Interviewer: What surface of the target does the binder cover?

Designer: A loop and the adjoining helix of an ArpU family phage transcriptional regulator from Carnobacteriaceae, where aromatic side chains lie among charges of both signs. Every structure and binding outcome here is predicted rather than measured.

Interviewer: The target is: MGEVYVKQQSKKLVDERLRNIPKLTAMVKLSERVIAEPALKKRLEEAKLELETIKATISSLPDELQKDILTKRYIVQNKYETDIQVYMELNMSESYYYRLKKDAFELLSFLWGF

The starting antibody Fv, numbered sequentially along each chain, is: VH: QVQLQESGPGLVKPSETLSLTCTVSGFVSSGSDWHWVRQAPGKGLEWLGVIYSKGLTDYNTPFTSRLTISVDTSKNQFSLKLSSVTAADTAVYYCARRDYTMEDHWGQGTLVTVSS VL: EIVLTQSPDFQSVTPKEKVTITCRASQSVEKRLHWYQQKPDQSPKLLIKHATTLMSGIPSRFSGSGSGTDFTLTINSLEAEDAATYYCQQVYDDSHTFGQGTKLEIK

Predicted complex (target, then binder):
Amino acid sequence: MGEVYVKQQSKKLVDERLRNIPKLTAMVKLSERVIAEPALKKRLEEAKLELETIKATISSLPDELQKDILTKRYIVQNKYETDIQVYMELNMSESYYYRLKKDAFELLSFLWGF
Amino acid sequence: QVQLQESGPGLVKPSETLSLTCTVSGFVSSGSDWHWVRQAPGKGLEWLGVIYSKGLTDYNTPFTSRLTISVDTSKNQFSLKLSSVTAADTAVYYCARRDYTMEDHWGQGTLVTVSS
Amino acid sequence: EIVLTQSPDFQSVTPKEKVTITCRASQSVEKRLHWYQQKPDQSPKLLIKHATTLMSGIPSRFSGSGSGTDFTLTINSLEAEDAATYYCQQVYDDSHTFGQGTKLEIK
Repeated sequence: MGEVYVKQQSKKLVDERLRNIPKLTAMVKLSERVIAEPALKKRLEEAKLELETIKATISSLPDELQKDILTKRYIVQNKYETDIQVYMELNMSESYYYRLKKDAFELLSFLWGF
Repeated sequence: QVQLQESGPGLVKPSETLSLTCTVSGFVSSGSDWHWVRQAPGKGLEWLGVIYSKGLTDYNTPFTSRLTISVDTSKNQFSLKLSSVTAADTAVYYCARRDYTMEDHWGQGTLVTVSS
Repeated sequence: EIVLTQSPDFQSVTPKEKVTITCRASQSVEKRLHWYQQKPDQSPKLLIKHATTLMSGIPSRFSGSGSGTDFTLTINSLEAEDAATYYCQQVYDDSHTFGQGTKLEIK
């Protein structure tokens, strides 16, 4: 019971952090084009650090297919909106894709302390 | 066209290891998963396990201590070994392939009887 | 583990009538559920993938619906050749569980 709940909560936290990437990406692009007030500048720098942290963590994963899955699904913007689009592009079976994605989420959860 | 054929002994003694081979012929796309499924006489389908294209395996929980699935790419074969068998392991054993397009190919099945 | 419960276990059906078979999952499997047909002494045959997608070569009288935990296979004018056992299978997690099966016979 407790272990199952903790696993579900960890997966949710990983998913939430990854799904914030489009917002973080947009904020980093904004920081390249504007002179921001101190409060906004701080938020833009925090977004930049967060995005760099997420990307660095993904790039540290030992499995090349896991990295490719997460990069396509979450880092690449405006091309892969669904898991199906990613595994069709990679010529992976549905089952293999989701097994690799599950393993990657478990590693991210460990590395991020979720 | 992909074809699968199971082969192996039809009779296995209790406590021994059941060993089956699935021989694959025809065109096989990359990204295929290779499954074993069994069906006891008069009963439903029971998924045993899978070996993925890069050698990772998943086994159904009751079988994790007894089941090994492996691949021999030089022979276009994948294999099942089930150790410490009992009469409850008597079944028709199917091998099956599922590729990235969700095409599904099954062997014809082979009956394995566990009996003294 | 994800348990799939089919209903009914057995059904005797008159030709030309509509048949509905249900599959209920113990937790959400989204749309990652497949339907198989197995005729006596034959290998299983994939009818429907991802809950609703009819496989090539399968007659249009077969259809699937549902998402999450509740799924339905429908045969919209039963033919004699449809006498078989039908199984749902989930591929949501790494256990790939089958339902217990639904046997259809012709009256």

Is VH p.Tyr52Val + VL p.His34Lys likely to hurt the interaction?

Designer: No, predicted binding stays about the same, so the start remains the running best. VH Val52 rests against target Ser95 and Tyr96, as the tyrosine does. VL Lys34 turns a glancing contact with target Glu94 into a salt bridge, but the pose shifts and VL His50 loses that glutamate. The gains and losses may cancel.

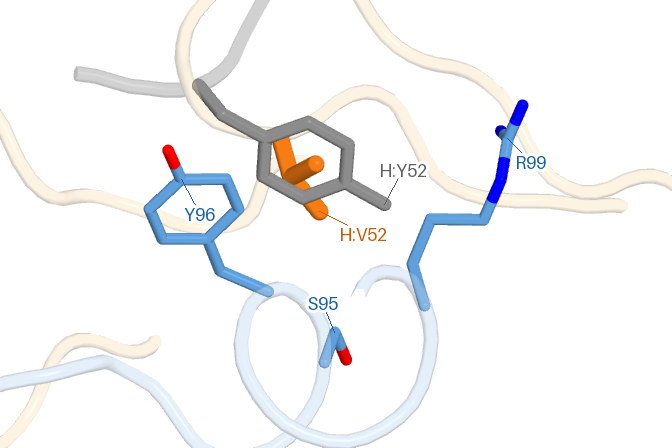
VH p.Tyr52Val is shown with the old side chain gray, the new one orange, and target Ser95, Tyr96 and Arg99 blue. In every panel, a dashed line is a polar contact in that particular model; the text counts only contacts that most of the models share.

Interviewer: How does VH p.Ser53Trp + VL p.Arg32His rank against the running best?

Designer: The running best is predicted to bind far more strongly. There, VH Ser53 grazes target Tyr96, while VL Arg32 pairs with target Glu94 and lies against Tyr98. The variant cannot be placed reliably; added bulk, lost charge or both could be responsible.

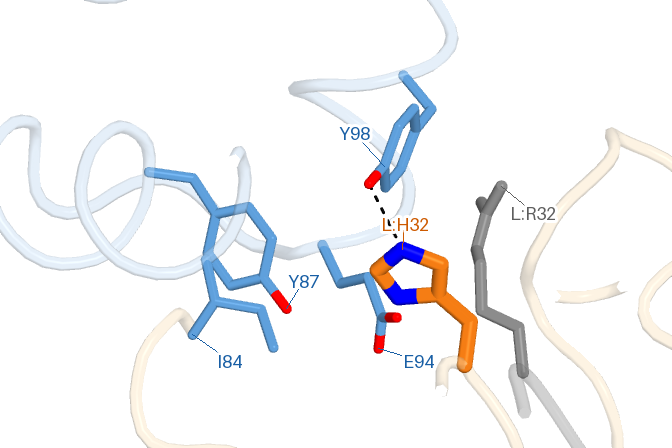
VL p.Arg32His is shown near target Glu94 and Tyr98.

Interviewer: Up, down or flat for VH p.Tyr52Val + VH p.Asp58Asn + VH p.Tyr100Ser?

Designer: Flat in the prediction, so none is kept. VH Asn58 gives up the salt bridge to target Arg99, and VH Ser100 retains target Asn91 and Met92 but loses Met88. VH Val52 keeps the tyrosine's partners, and extra packing around target Ser95 may compensate.

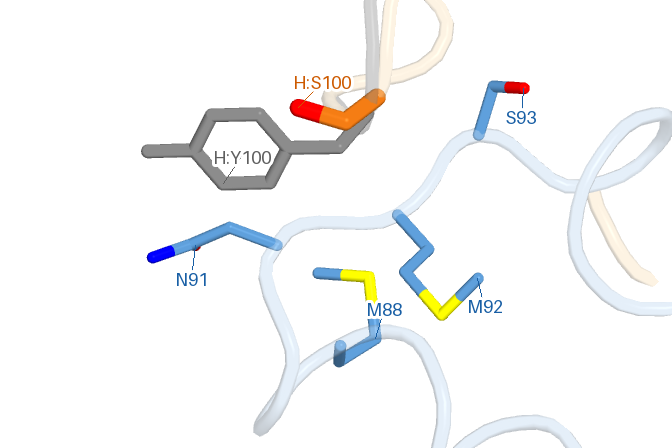
VH p.Tyr100Ser is shown with target Met88, Asn91 and Met92.

Interviewer: Does VH p.Leu56Ile + VH p.Asp58Tyr improve on the running best?

Designer: No, modelled binding declines sharply, with no dependable pose. Both original CDR-H2 residues lean on target Arg99. Since the previous design tolerates losing that salt bridge, tyrosine's bulk or isoleucine's branching seems a likelier cause than charge alone.

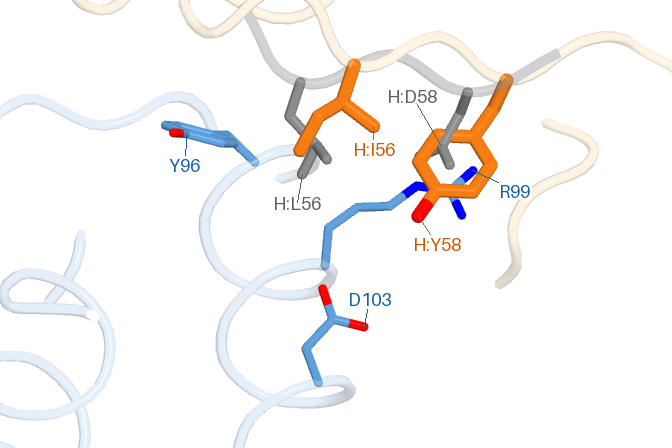
VH p.Leu56Ile + VH p.Asp58Tyr is shown near target Arg99.

Interviewer: How is binding affected by VH p.Leu56Lys?

Designer: Negatively, by prediction. Like leucine, the lysine lies against target Arg99, and it adds a salt bridge to target Asp103. However, it puts a positive charge beside the arginine, and that repulsion may outweigh the gain.

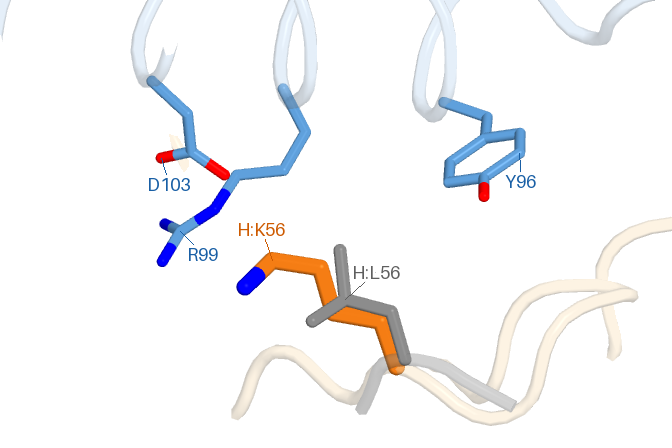
VH p.Leu56Lys is shown with target Tyr96, Arg99 and Asp103.

Interviewer: Could VL p.Arg32Glu boost affinity?

Designer: No, it is expected to reduce it greatly, and no convincing complex emerges. This CDR-L1 substitution replaces the positive partner of target Glu94 with an acid, plausibly turning attraction into repulsion and disturbing the packing against target Tyr98.

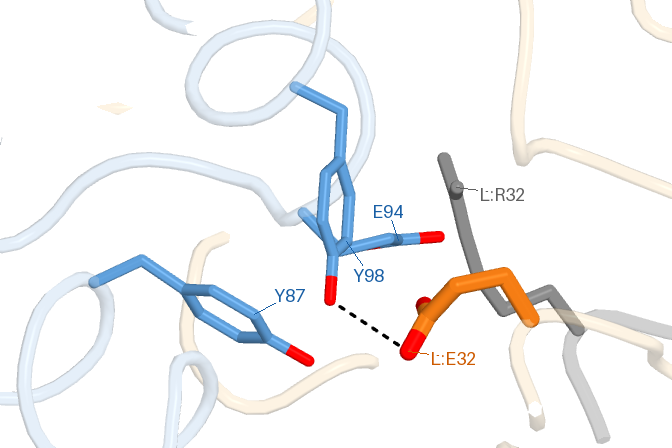
VL p.Arg32Glu is shown with target Tyr87, Glu94 and Tyr98.

Interviewer: Is VH p.Ser53Gln likely to hurt?

Designer: No, it is predicted to help, and this design becomes the running best. Where serine only brushes target Tyr96, glutamine packs against it and makes a backbone hydrogen bond, suggesting that the longer side chain fits better. VH Tyr52 also gains contact with target Arg99.

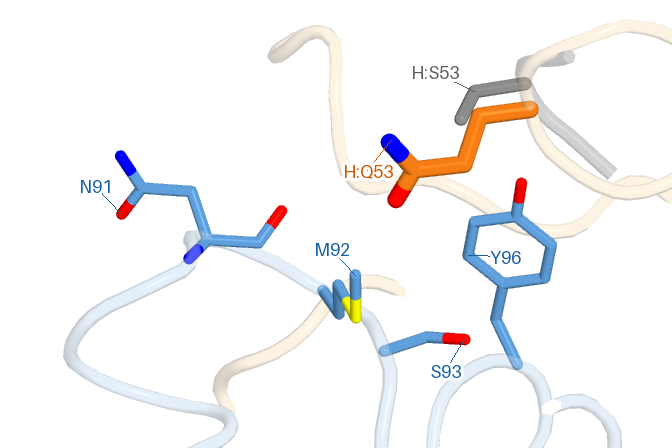
VH p.Ser53Gln is shown near target Ser93 and Tyr96.

Interviewer: Which binds more strongly, the running best or VH p.Asp33Gly + VH p.Tyr100Phe + VL p.His50Ala?

Designer: The running best, by a wide computed margin; the variant has no trustworthy pose. It removes two hydrogen-bonding side chains, VH Asp33 at target Ser93 and VL His50 at target Glu94, and alters the ring touching target Met88. The polar losses are plausible causes, but neither is isolated.

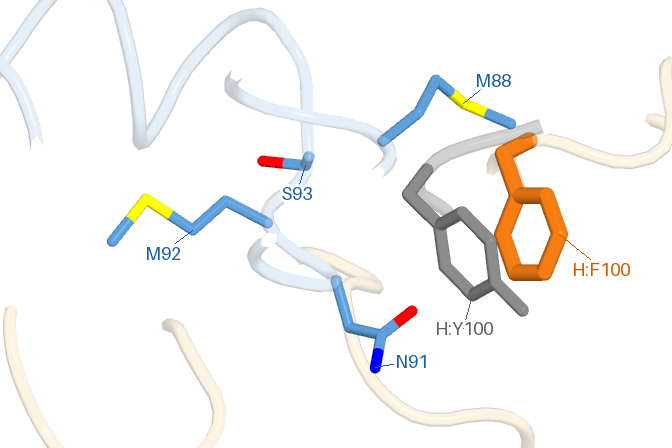
VH p.Tyr100Phe is overlaid on the earlier design's pose, near target Met88 and Met92.

Interviewer: Does binding go up, down or stay flat with VH p.Asp33Tyr + VL p.Arg32Trp?

Designer: Far down in the prediction, with placement uncertain. Large rings replace the aspartate bonded to target Ser93 and the arginine, which in the running best rests on target Glu94 and Tyr98, near Lys11. Either ring might crowd the interface.

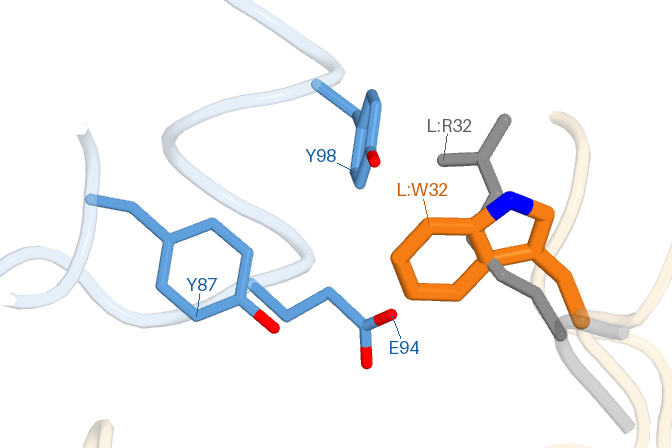
VL p.Arg32Trp is overlaid on the earlier design's pose, near target Glu94 and Tyr98.

Interviewer: Does VH p.Tyr100Val improve binding?

Designer: No, predicted binding is on a par, so tyrosine stays. This CDR-H3 position trades target Met88 for Asn91 and Met92, while VH Ser30 gains a hydrogen bond to that asparagine. A large ring appears unnecessary here.

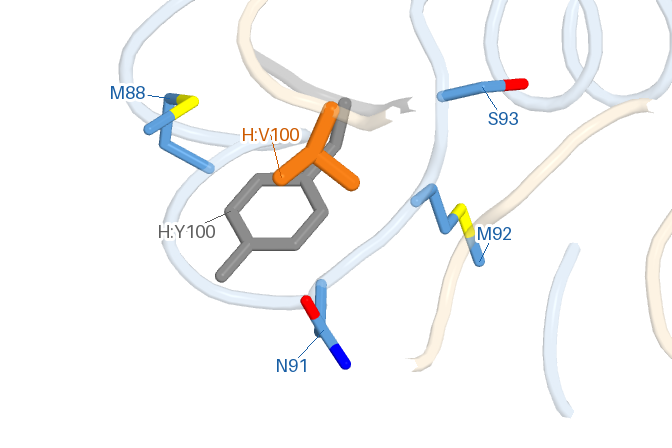
VH p.Tyr100Val is shown with target Met88, Asn91 and Met92.

Interviewer: What does VH p.Leu56Val do to binding?

Designer: It weakens it in the model. Valine still touches target Tyr96 and Arg99, so its own contacts don't explain the decline. VL Asp94 loses a salt bridge to that arginine, which may contribute.

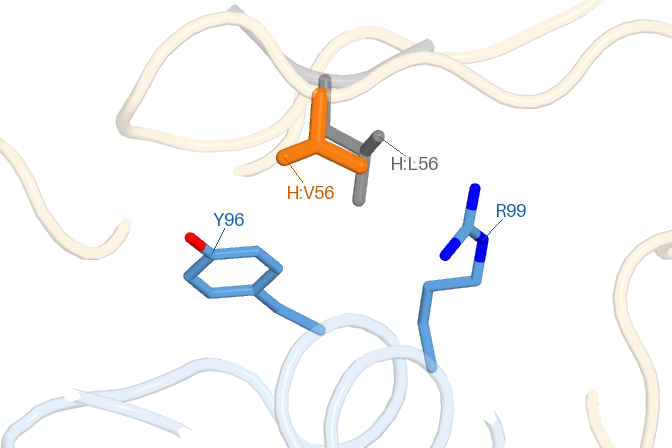
VH p.Leu56Val is shown with target Tyr96 and Arg99.

Interviewer: Could VH p.Leu56Trp + VL p.Arg32Val strengthen binding?

Designer: No, a large drop is predicted. Both positions keep their packing partners, but VL His50 stops packing against target Glu94, VL Asp94 loses target Arg99, and VL Glu30 approaches the like-charged target Asp83. New contacts, including a hydrogen bond from VL His34 to target Glu94, apparently cannot compensate.

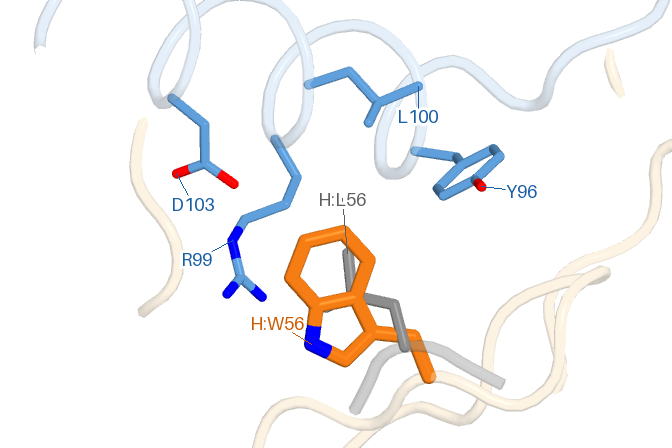
VH p.Leu56Trp is shown with target Tyr96, Arg99 and Leu100.

Interviewer: Would VH p.Lys54Arg + VH p.Tyr100Val harm the interaction?

Designer: No, it is expected to help, and both join the running best. VH Lys54 scarcely reaches target Tyr96, whereas arginine hydrogen-bonds to it, forms a salt bridge with target Asp63 and rests against Leu65. VH Val100 again exchanges target Met88 for Asn91 and Met92. Because valine alone is neutral, arginine's broad charged tip probably supplies the gain, even though VL Asp94 loses its bridge to target Arg99.

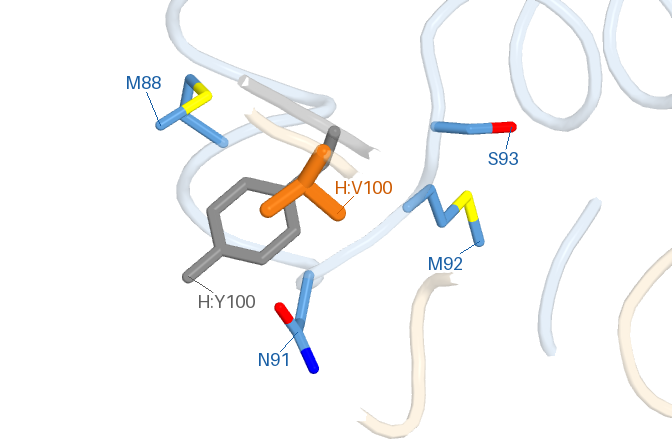
VH p.Tyr100Val is shown with target Met88, Asn91, Met92 and Ser93.

Interviewer: Where does VL p.Tyr92Asp rank against the running best?

Designer: Below it in predicted binding. Tyrosine skims target Lys11, while aspartate makes no lasting contact. VL Arg32 gains a hydrogen bond to target Tyr98 but also nears that positive lysine. The contacts offer no clear explanation.

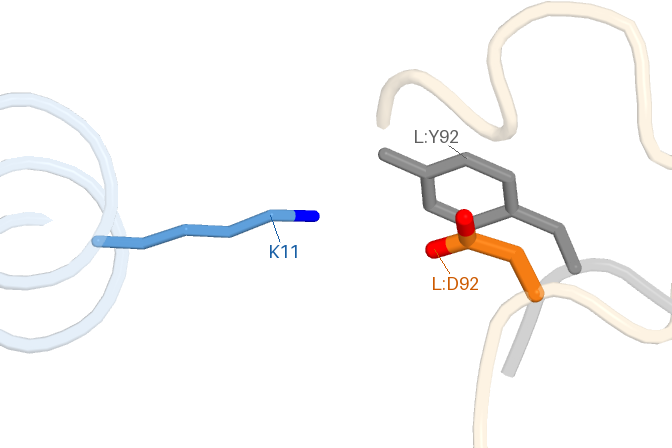
VL p.Tyr92Asp is shown with target Lys11.

Interviewer: Up, down or flat for VH p.Arg98Val + VL p.Val91Ser + VL p.Asp94Thr?

Designer: Up, as computed, and all three are carried forward. VH position 98 has no stable target contact either way, and VL position 91 still just brushes target Glu94 and Ser95. VL Thr94 stays against target Lys102 without the former salt bridge, while VH Val100 gains packing against target Ser93. These contacts don't reveal which substitution helps.

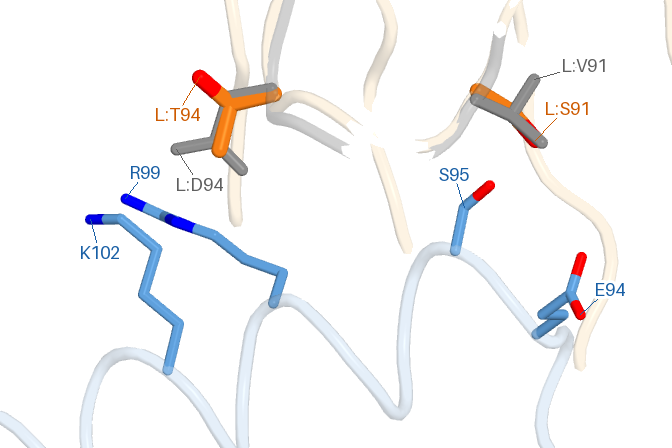
VL p.Val91Ser + VL p.Asp94Thr is shown with target Glu94, Ser95, Arg99 and Lys102.

Interviewer: Is binding improved by VH p.Asp33Thr + VH p.Val100Pro + VL p.Tyr92Met?

Designer: No, predicted binding falls steeply. VH Thr33 lacks aspartate's hydrogen bond to target Ser93, and VH Pro100 contacts target Asn91 in place of that serine. VH Leu56 loses target Tyr96, while VL position 92 remains without a steady partner. A looser hold on the serine may matter, though the substitutions aren't separated.

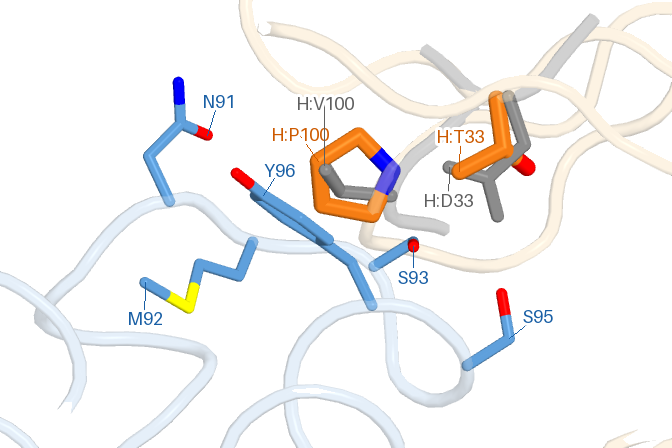
VH p.Asp33Thr + VH p.Val100Pro is shown with target Asn91, Met92, Ser93 and Ser95.

Interviewer: Which design is best overall?

Designer: The one carrying VH p.Ser53Gln + VH p.Lys54Arg + VH p.Arg98Val + VH p.Tyr100Val + VL p.Val91Ser + VL p.Asp94Thr. It is predicted to bind far better than the start, with a confidently modelled interface.

Its sequence is: VH: QVQLQESGPGLVKPSETLSLTCTVSGFVSSGSDWHWVRQAPGKGLEWLGVIYQRGLTDYNTPFTSRLTISVDTSKNQFSLKLSSVTAADTAVYYCARVDVTMEDHWGQGTLVTVSS VL: EIVLTQSPDFQSVTPKEKVTITCRASQSVEKRLHWYQQKPDQSPKLLIKHATTLMSGIPSRFSGSGSGTDFTLTINSLEAEDAATYYCQQSYDTSHTFGQGTKLEIK

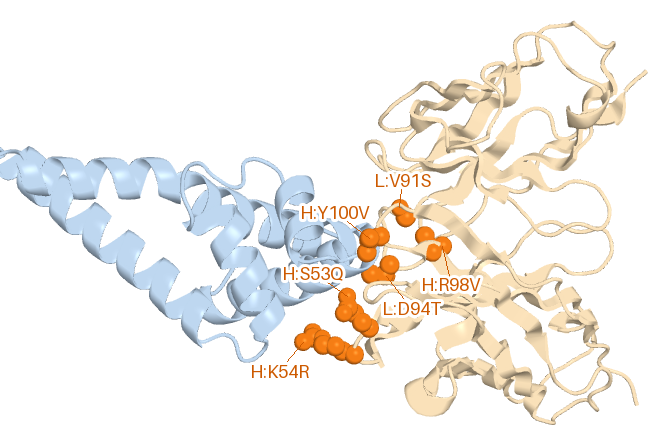
The final complex is shown with the target pale blue, the binder pale orange, and side chains differing from the start as orange spheres.

Interviewer: What does this target want from a binder?

Designer: The predictions favor surrounding target Tyr96 with CDR-H2, particularly the long hydrogen-bonding side chains of VH Gln53 and Arg54, the latter also reaching target Asp63. Beside target Arg99 they favor VH Leu56, supported by VH Asp58, although its salt bridge seems dispensable.

They also favor positive VL Arg32 at target Glu94 and Tyr98. Keeping VH Asp33 for target Ser93 and VL His50 for target Glu94 looks useful, though that evidence comes from combined substitutions. Smaller side chains appear sufficient at VH positions 52 and 100, and neutral VL Thr94 serves against target Lys102.

The predictions argue against an acid at VL position 32 or 92, and against lysine or valine at VH position 56. New bulky rings at VH positions 33, 53, 56 and 58 or VL position 32 also warrant caution: each appears only alongside another substitution, but always with much weaker predicted binding.